The target is a transposase, or possibly one domain of it. Its site consists of a helical face with exposed nonpolar side chains and a neighbouring region of strands and loops rich in basic residues.

Target sequence: MRIEDMTIDQLLELNQTICQRIDELQEQETLHALSQLRVGLKVTFEGREGPVLGIVTKINRKSVIVLGEDGRKQYKVSPELLRPLRDVK

Starting design, an 88-residue minibinder: SEEDDEDDEDGEGAQDERERREARAALRALQAEAEAVVKNGRDIRPFRRILRKAMRLKRKSRRQPRVVIKIIVFIFFLMIVIEKKRNQ

Predicted complex (target, then binder):
């Protein structure tokens, strides 16, 4: 079926279907990012005032708790925003 | 309640999550407006109004890429609907 042949209702329904698929793909990205993280892993992410470095202290289903390098502030960050600090050169 | 475990809540990620949640809610509201307009008739003017709102939301939400992509998809379908009505 061509887009030109679709009714307005069909177009809005297609939009919902596409958005559901986008949500699924974003969830897959989140799950993949979570699989690369472990408690104790050193990570970085972009904060509002620049890069933040820290250590993963807890992994939830869709978020990660990071303790900043000063040991004082905790951040709740989406896992896809975290980058592991690699031990390999 | 299970949604609370999925959300970013404090710090830099929490601020982005609040903004993302607000943008998603605004998009859902525009989608609902579009559905209501379909039910109320065939006037094209409400779709044009919704399109303007969606374009403003896209600019306001530029720091929330996961929402922006859905806003772009919605804008795309609104433009198709408007053009289809103008040609009929």
């Amino acid at each position: 079926m061509r887009i030109e042949d679709m009714t307005i209702d069909q177009l809005l329904e297609l939009n919902q279907t596409i958005c559901q698929r986008i949500d699924e793909l974003q969830e897959q990205e989140t799950l993949h990012a979570l699989s690369q993280l472990r408690v104790g892993l050193k990570v970085t992410f972009e904060g509002r005032e620049g890069p933040v470095l820290g250590i993963v202290t807890k992994i939830n289903r869709k978020s990660v708790i990071v303790l900043g390098e000063d040991g004082r502030k905790q951040y709740k960050v989406s896992p896809e925003l975290l980058r592991p600090l690699r031990d390999v050169k | 309640s299970e949604e609370d475990d999925e959300d970013d809540e404090d710090g830099e990620g929490a601020q982005d999550e609040r903004e993302r949640r607000e943008a998603r809610a605004a998009l859902r509201a525009l989608q609902a407006e579009a559905e209501a307009v379909v039910k109320n008739g065939r006037d094209i003017r409400p779709f044009r109004r919704i399109l303007r709102k969606a374009m403003r939301l896209k600019r306001k939400s530029r720091r929330q890429p996961r929402v922006v992509i859905k806003i772009i998809v919605f804008i795309f379908f609104l433009m198709i609907v408007i053009e289809k009505k103008r040609n009929q």

Helix 3 of the binder runs along the target from I3 and I8 to Q26 and T30, while the binder's acidic N-terminal loop and the start of helix 1 gather around target R48. All structures and outcomes here are computed predictions, and none comes from an assay.

## Mutant 1: A14Q, I69Y, F74Y

In binder helix 3, I69 packs against target I22 and F74 grazes target N15. In helix 1, A14 just reaches target K76. Following these mutations, the binder is expected to bind less tightly than the starting design, which remains the incumbent (the best so far).

The mutant has no reliable placement on the target. Tyrosine may be too bulky at position 69, but the three effects cannot be separated.

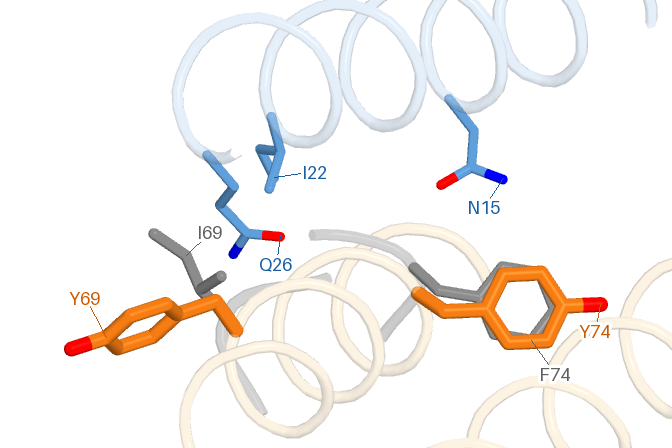
I69Y and F74Y near target N15, I22 and Q26, with old side chains in gray, new ones in orange and target residues in blue. These views use one predicted model apiece and draw its polar contacts as dashes; the text counts only contacts that most of the models share.

## Mutant 2: V38Y

Binder V38, in helix 1, rests against target I8. The prediction classifies V38Y as affinity-reducing, and it is dropped.

The bound arrangement becomes uncertain. A space that suits a compact valine may have no room for an aromatic ring.

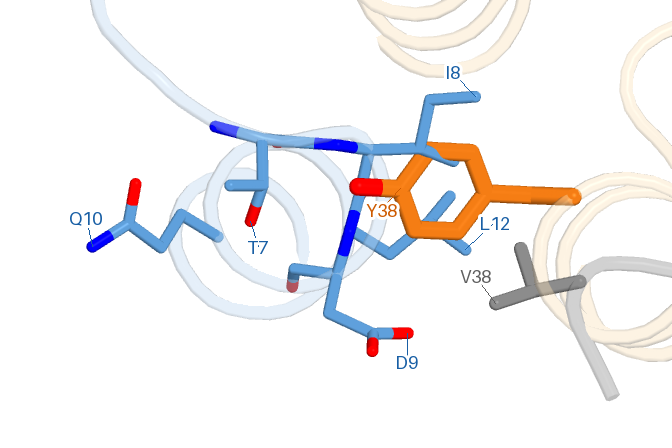
V38Y laid onto the earlier design's pose, near target I8, D9 and L12.

## Mutant 3: D5Y

D5, in the binder's N-terminal loop, brushes target N60, R61 and S63. In the computational screen, D5Y is predicted to leave binding about unchanged, so the incumbent stays.

The tyrosine lightly touches target K58 and K76 instead, and binder E17 gains a salt bridge with K76. The loop seems to trade one loose arrangement for another.

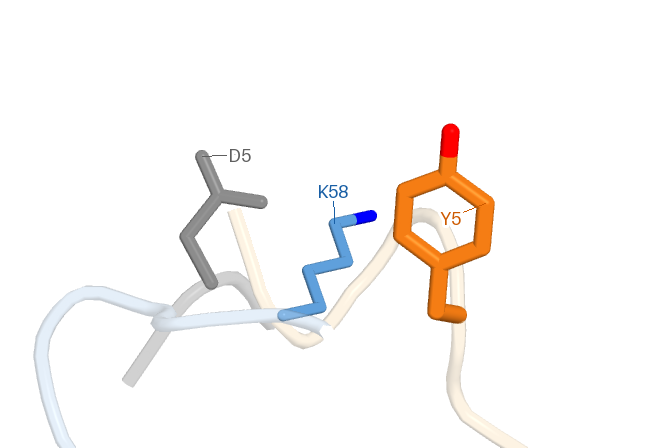
D5Y near target K58, with the old binder laid onto the new pose.

## Mutant 4: F77Q

Binder F77, in helix 3, lies against target L11 and N15. The computed annotation for F77Q is affinity-reducing, and phenylalanine is kept.

No dependable complex emerges. A smaller, polar glutamine probably cannot cover the nonpolar surface around target L11 as the ring does.

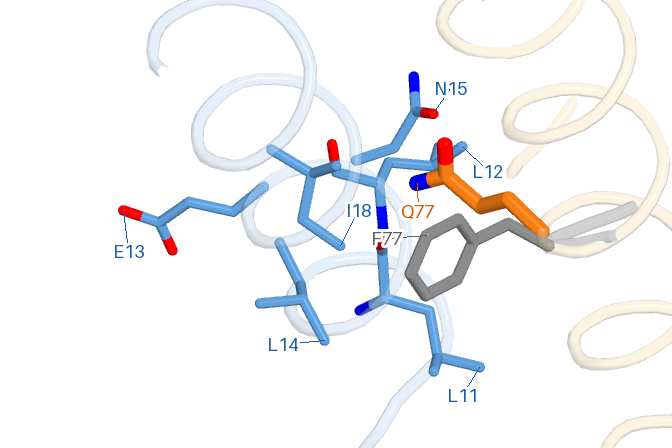
F77Q laid onto the earlier design's pose, near target L11, L14, N15 and I18.

## Mutant 5: K70Y

Here K70Y is examined, replacing a helix 3 lysine that lies across target C19 and I22 and forms a salt bridge with target D23. Predicted binding is essentially unaffected, and the mutation is not adopted.

Tyrosine keeps that packing, extends it to target D23 and Q26, and hydrogen-bonds to D23. These additions may offset the loss of the salt bridge and of a hydrogen bond between binder E35 and target Q16.

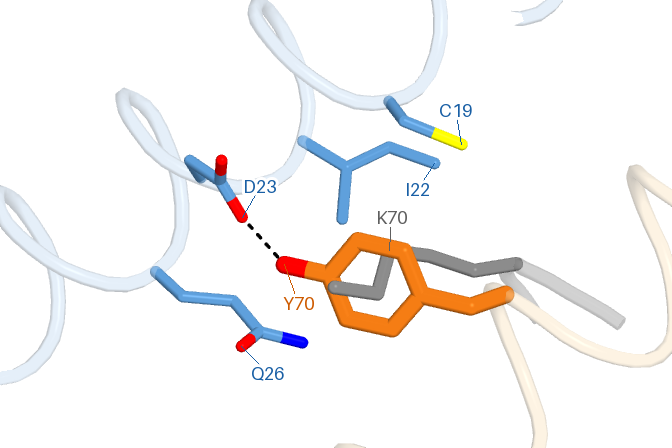
K70Y beside target C19, I22, D23 and Q26.

## Mutant 6: A14E, R66H, K84I

Binder A14 skims target K76. In helix 3, R66 forms salt bridges with target E29 and E80, hydrogen-bonds to Q26 and T30, and packs against Q26 and E80. Further along, binder K84 hydrogen-bonds to the target backbone at E4 and M6 and leans on L11. Following these mutations, the binder is predicted to hold the target less tightly, and none is retained.

The mutant cannot be placed with confidence. Histidine lacks arginine's reach and isoleucine lacks lysine's hydrogen-bonding amine, but no single mutation can be blamed here.

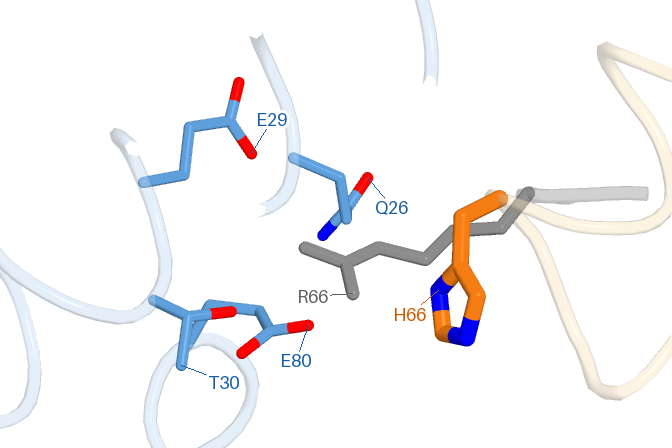
R66H beside target Q26, E29, T30 and E80.

## Mutant 7: R66Q

This mutation changes only the binder arginine that engages target Q26, E29, T30 and E80. R66Q is classified as affinity-reducing in the prediction, so arginine stays.

Its pose is too uncertain to show new contacts. Glutamine can hydrogen-bond but is shorter and uncharged, which suggests that this acidic patch favors a long, positive side chain.

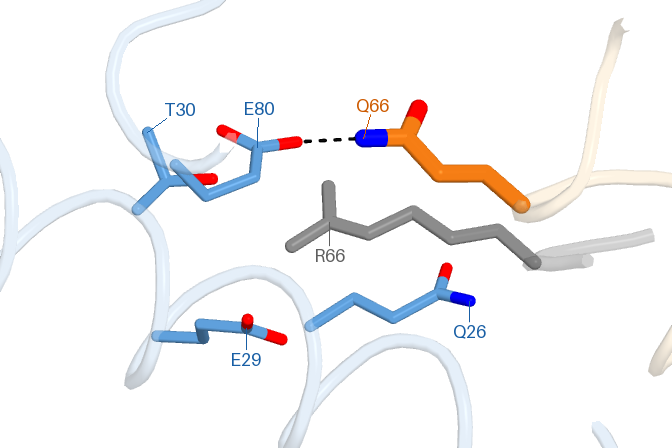
R66Q beside target Q26, E29, T30 and E80.

## Mutant 8: E35Y, V73Y, K84W

Binder E35, in helix 1, hydrogen-bonds to target Q16. In helix 3, V73 sits against target I18, while K84 meets target L11 and the backbone of E4 and M6. In the screen, the three aromatic replacements are together predicted to weaken binding, and the incumbent stands.

No trustworthy binding mode results. Crowding by the rings and loss of the lysine's hydrogen bonds are both plausible, but neither is isolated.

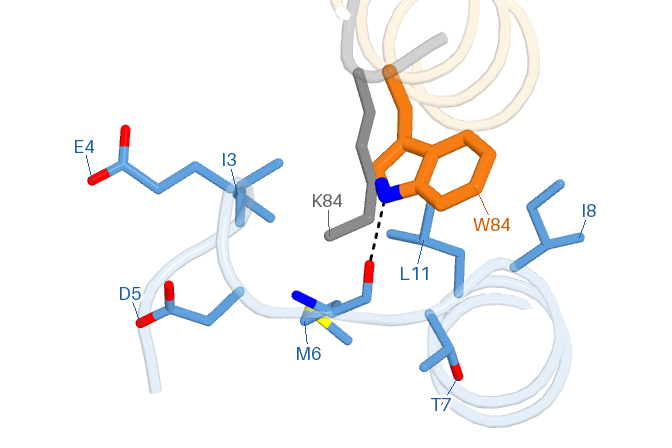
K84W near target E4, M6, I8 and L11.

## Mutant 9: K60R

Binder K60, in helix 2, makes no lasting contact with the target. The predicted annotation for K60R is affinity-neutral, and lysine remains.

Arginine finds no steady partner either. Keeping the same charge away from the interface probably changes little.

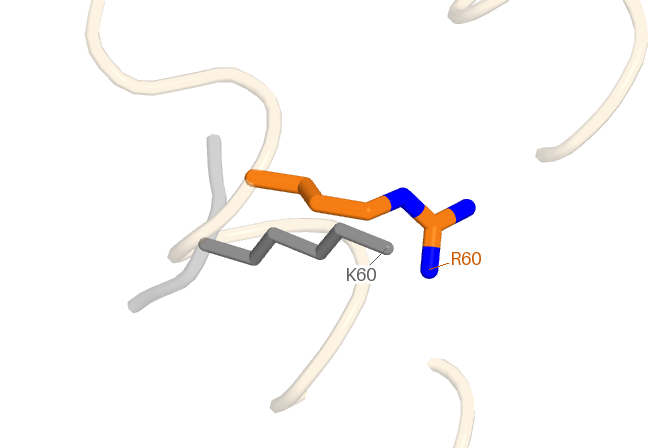
K60R, with no target residue close enough to be drawn.

## Mutant 10: E35T

Here E35T is examined, replacing the helix 1 glutamate that hydrogen-bonds to target Q16. Modelled binding is enhanced, and this mutant becomes the incumbent.

Threonine gives up that bond and only grazes target L12, while binder Q31 gains a hydrogen bond to target N15. A small, uncharged residue may sit more easily beside the leucine, though the contacts do not fully explain the gain.

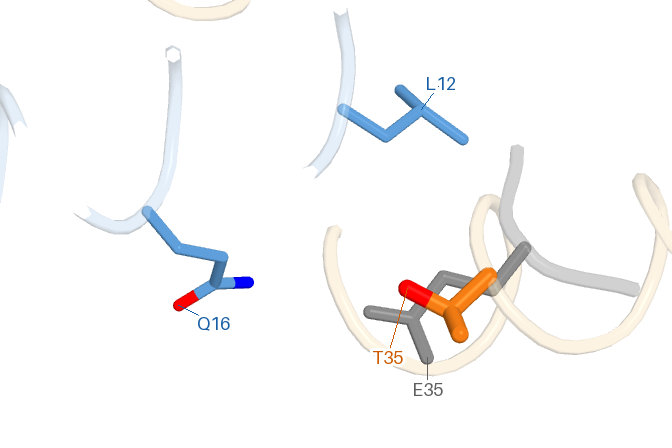
E35T near target L12 and Q16.

## Mutant 11: R66A

In the new incumbent, binder R66 still pairs with target E29 and E80 and hydrogen-bonds to Q26 and T30. Following R66A, the binder is expected to bind less tightly, so the mutation is set aside.

At this position, only the hydrogen bond from the binder backbone to target Q26 survives. Together with R66Q, this suggests that arginine's charge and reach give the position its value.

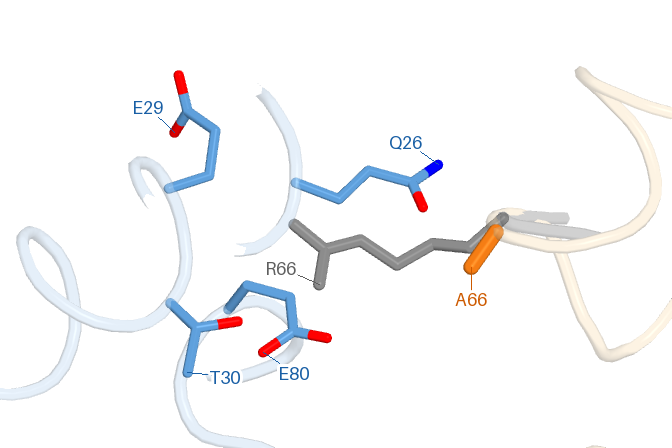
R66A beside target Q26, E29, T30 and E80.

## Mutant 12: E17M

Binder E17, in helix 1, makes only glancing contact with target K76. The prediction classifies E17M as strongly affinity-enhancing, and it joins E35T in the incumbent.

Methionine settles against target S63, K76, V77 and S78. Elsewhere, binder D4 gains packing with target R61, and binder Q31 loses its bond to target N15. The large gain likely comes from a flexible, nonpolar side chain covering a surface where glutamate would be costly to bury.

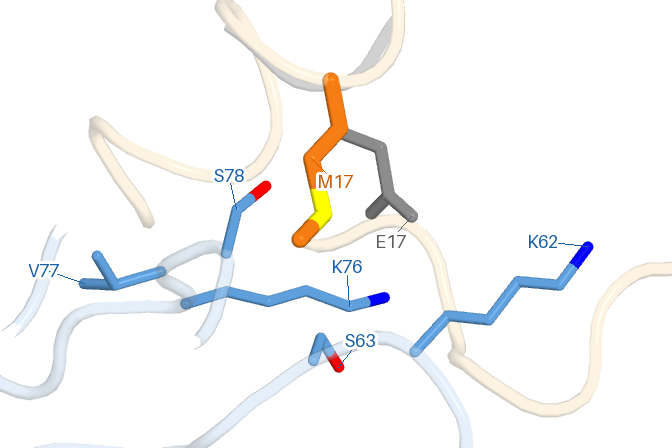
E17M beside target S63, K76, V77 and S78.

## Mutant 13: K70H

Binder K70 spans target C19 and I22 and pairs with the charge of D23. In the screen, K70H is predicted to weaken binding, and the incumbent is unchanged.

Histidine keeps the packing but replaces the salt bridge with a hydrogen bond. Binder F77 gains contact with target L12, while binder D4, M17 and A34 lose contact with target R61, S78 and L12, respectively. Tyrosine gives up the same salt bridge without penalty in the starting design, so histidine may fall short because it lacks tyrosine's broader packing.

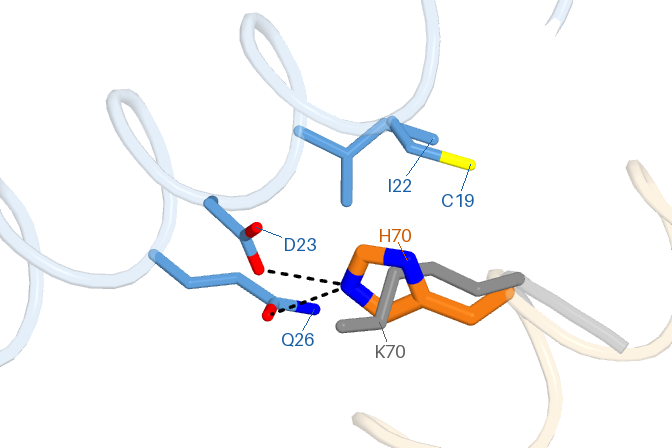
K70H beside target C19, I22, D23 and Q26.

## Mutant 14: E9G

E9, in the binder's N-terminal loop, has no consistent target partner. The computed annotation for E9G is affinity-neutral, and it is not carried forward.

Glycine has no steady partner either. Binder D4 loses its packing against target R61, which suggests that this contact matters little.

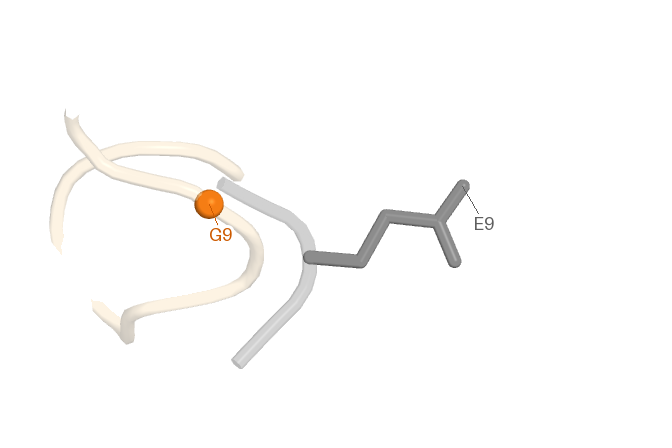
E9G, with the old binder laid onto the new pose and no target residue close enough to be drawn.

## Mutant 15: I50L, I80L, V81A

Here three nonpolar replacements are examined together. Binder I50, in helix 2, has no stable target contact. In helix 3, I80 meets target I3 and L11, and V81 meets target I8 and L11. Predicted binding is enhanced, and all three enter the incumbent.

L50 stays off the interface, L80 keeps target L11, and A81 keeps target I8. Binder F47 gains contact with I8, and binder K84 shifts its packing from L11 to target T7 and I8. Binder V38 loses I8, and binder D4 loses target R61. The helices may fit better around I8, but the credit belongs to the set.

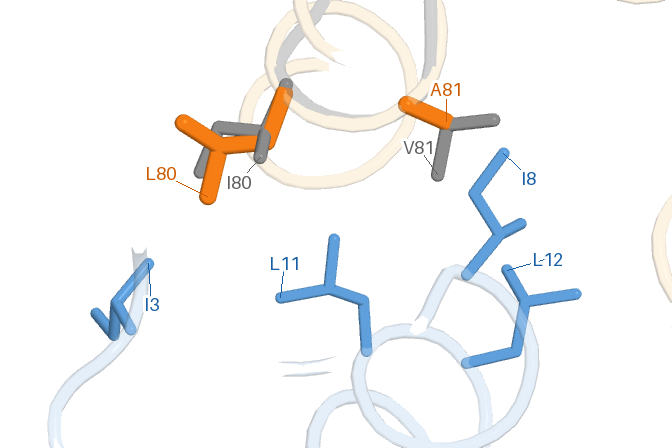
V81A and I80L near target I3, I8, L11 and L12.

## Mutant 16: I69V

Binder I69, in helix 3, packs against target I22. Following I69V, the binder is expected to bind about as tightly as the incumbent, so isoleucine stays.

Valine only brushes target I22 and Q26, while binder V38 regains contact with target I8. Position 69 appears to tolerate a slightly smaller nonpolar side chain.

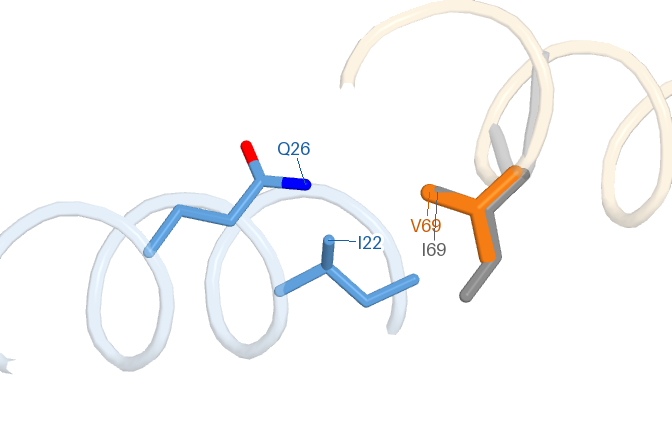
I69V near target I22 and Q26.

## The overall best design

Mutant 15 ranks highest. It carries E17M, E35T, I50L, I80L and V81A, and its predicted binding is far stronger than that of the starting design.

Final sequence: SEEDDEDDEDGEGAQDMRERREARAALRALQAEATAVVKNGRDIRPFRRLLRKAMRLKRKSRRQPRVVIKIIVFIFFLMLAIEKKRNQ

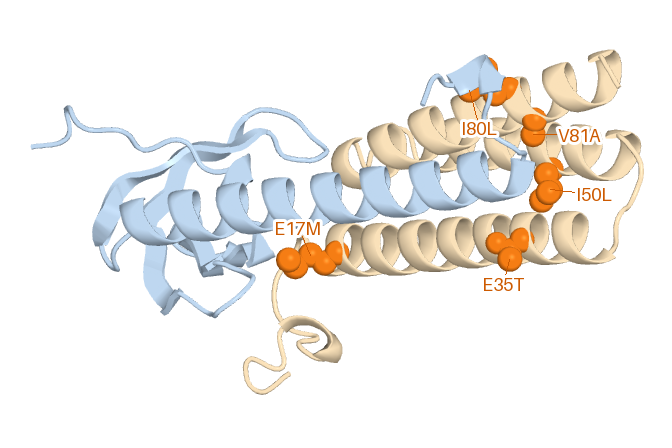
The whole final complex, with the target in pale blue, the binder in pale orange and side chains that differ from the start as orange spheres.

The predictions favor a binder that covers the target's helical face with nonpolar side chains and makes polar contacts at both ends. In the middle, binder F77 meets target L11, L14, N15 and I18, flanked by binder I69, V73, L80 and A81, the last two supported only jointly with L50. At one end, binder R66 pairs with target E29 and E80. At the other, binder K84 bonds to the target backbone, though it is never mutated alone. Binder position 70 accepts lysine or tyrosine, each combining packing with a polar link to target D23.

In binder helix 1, the predictions favor methionine at 17, against target S63, K76 and S78, and threonine over glutamate at 35. Binder D16 and E19 pair with target R48 but are untested, while the mutations tried at 5, 9 and 60 make little difference. The predictions argue against glutamine or alanine at 66, histidine at 70, glutamine at 77 and tyrosine at 38. Large aromatics at 69, 73 and 84 also warrant caution, although that evidence comes only from combined mutations.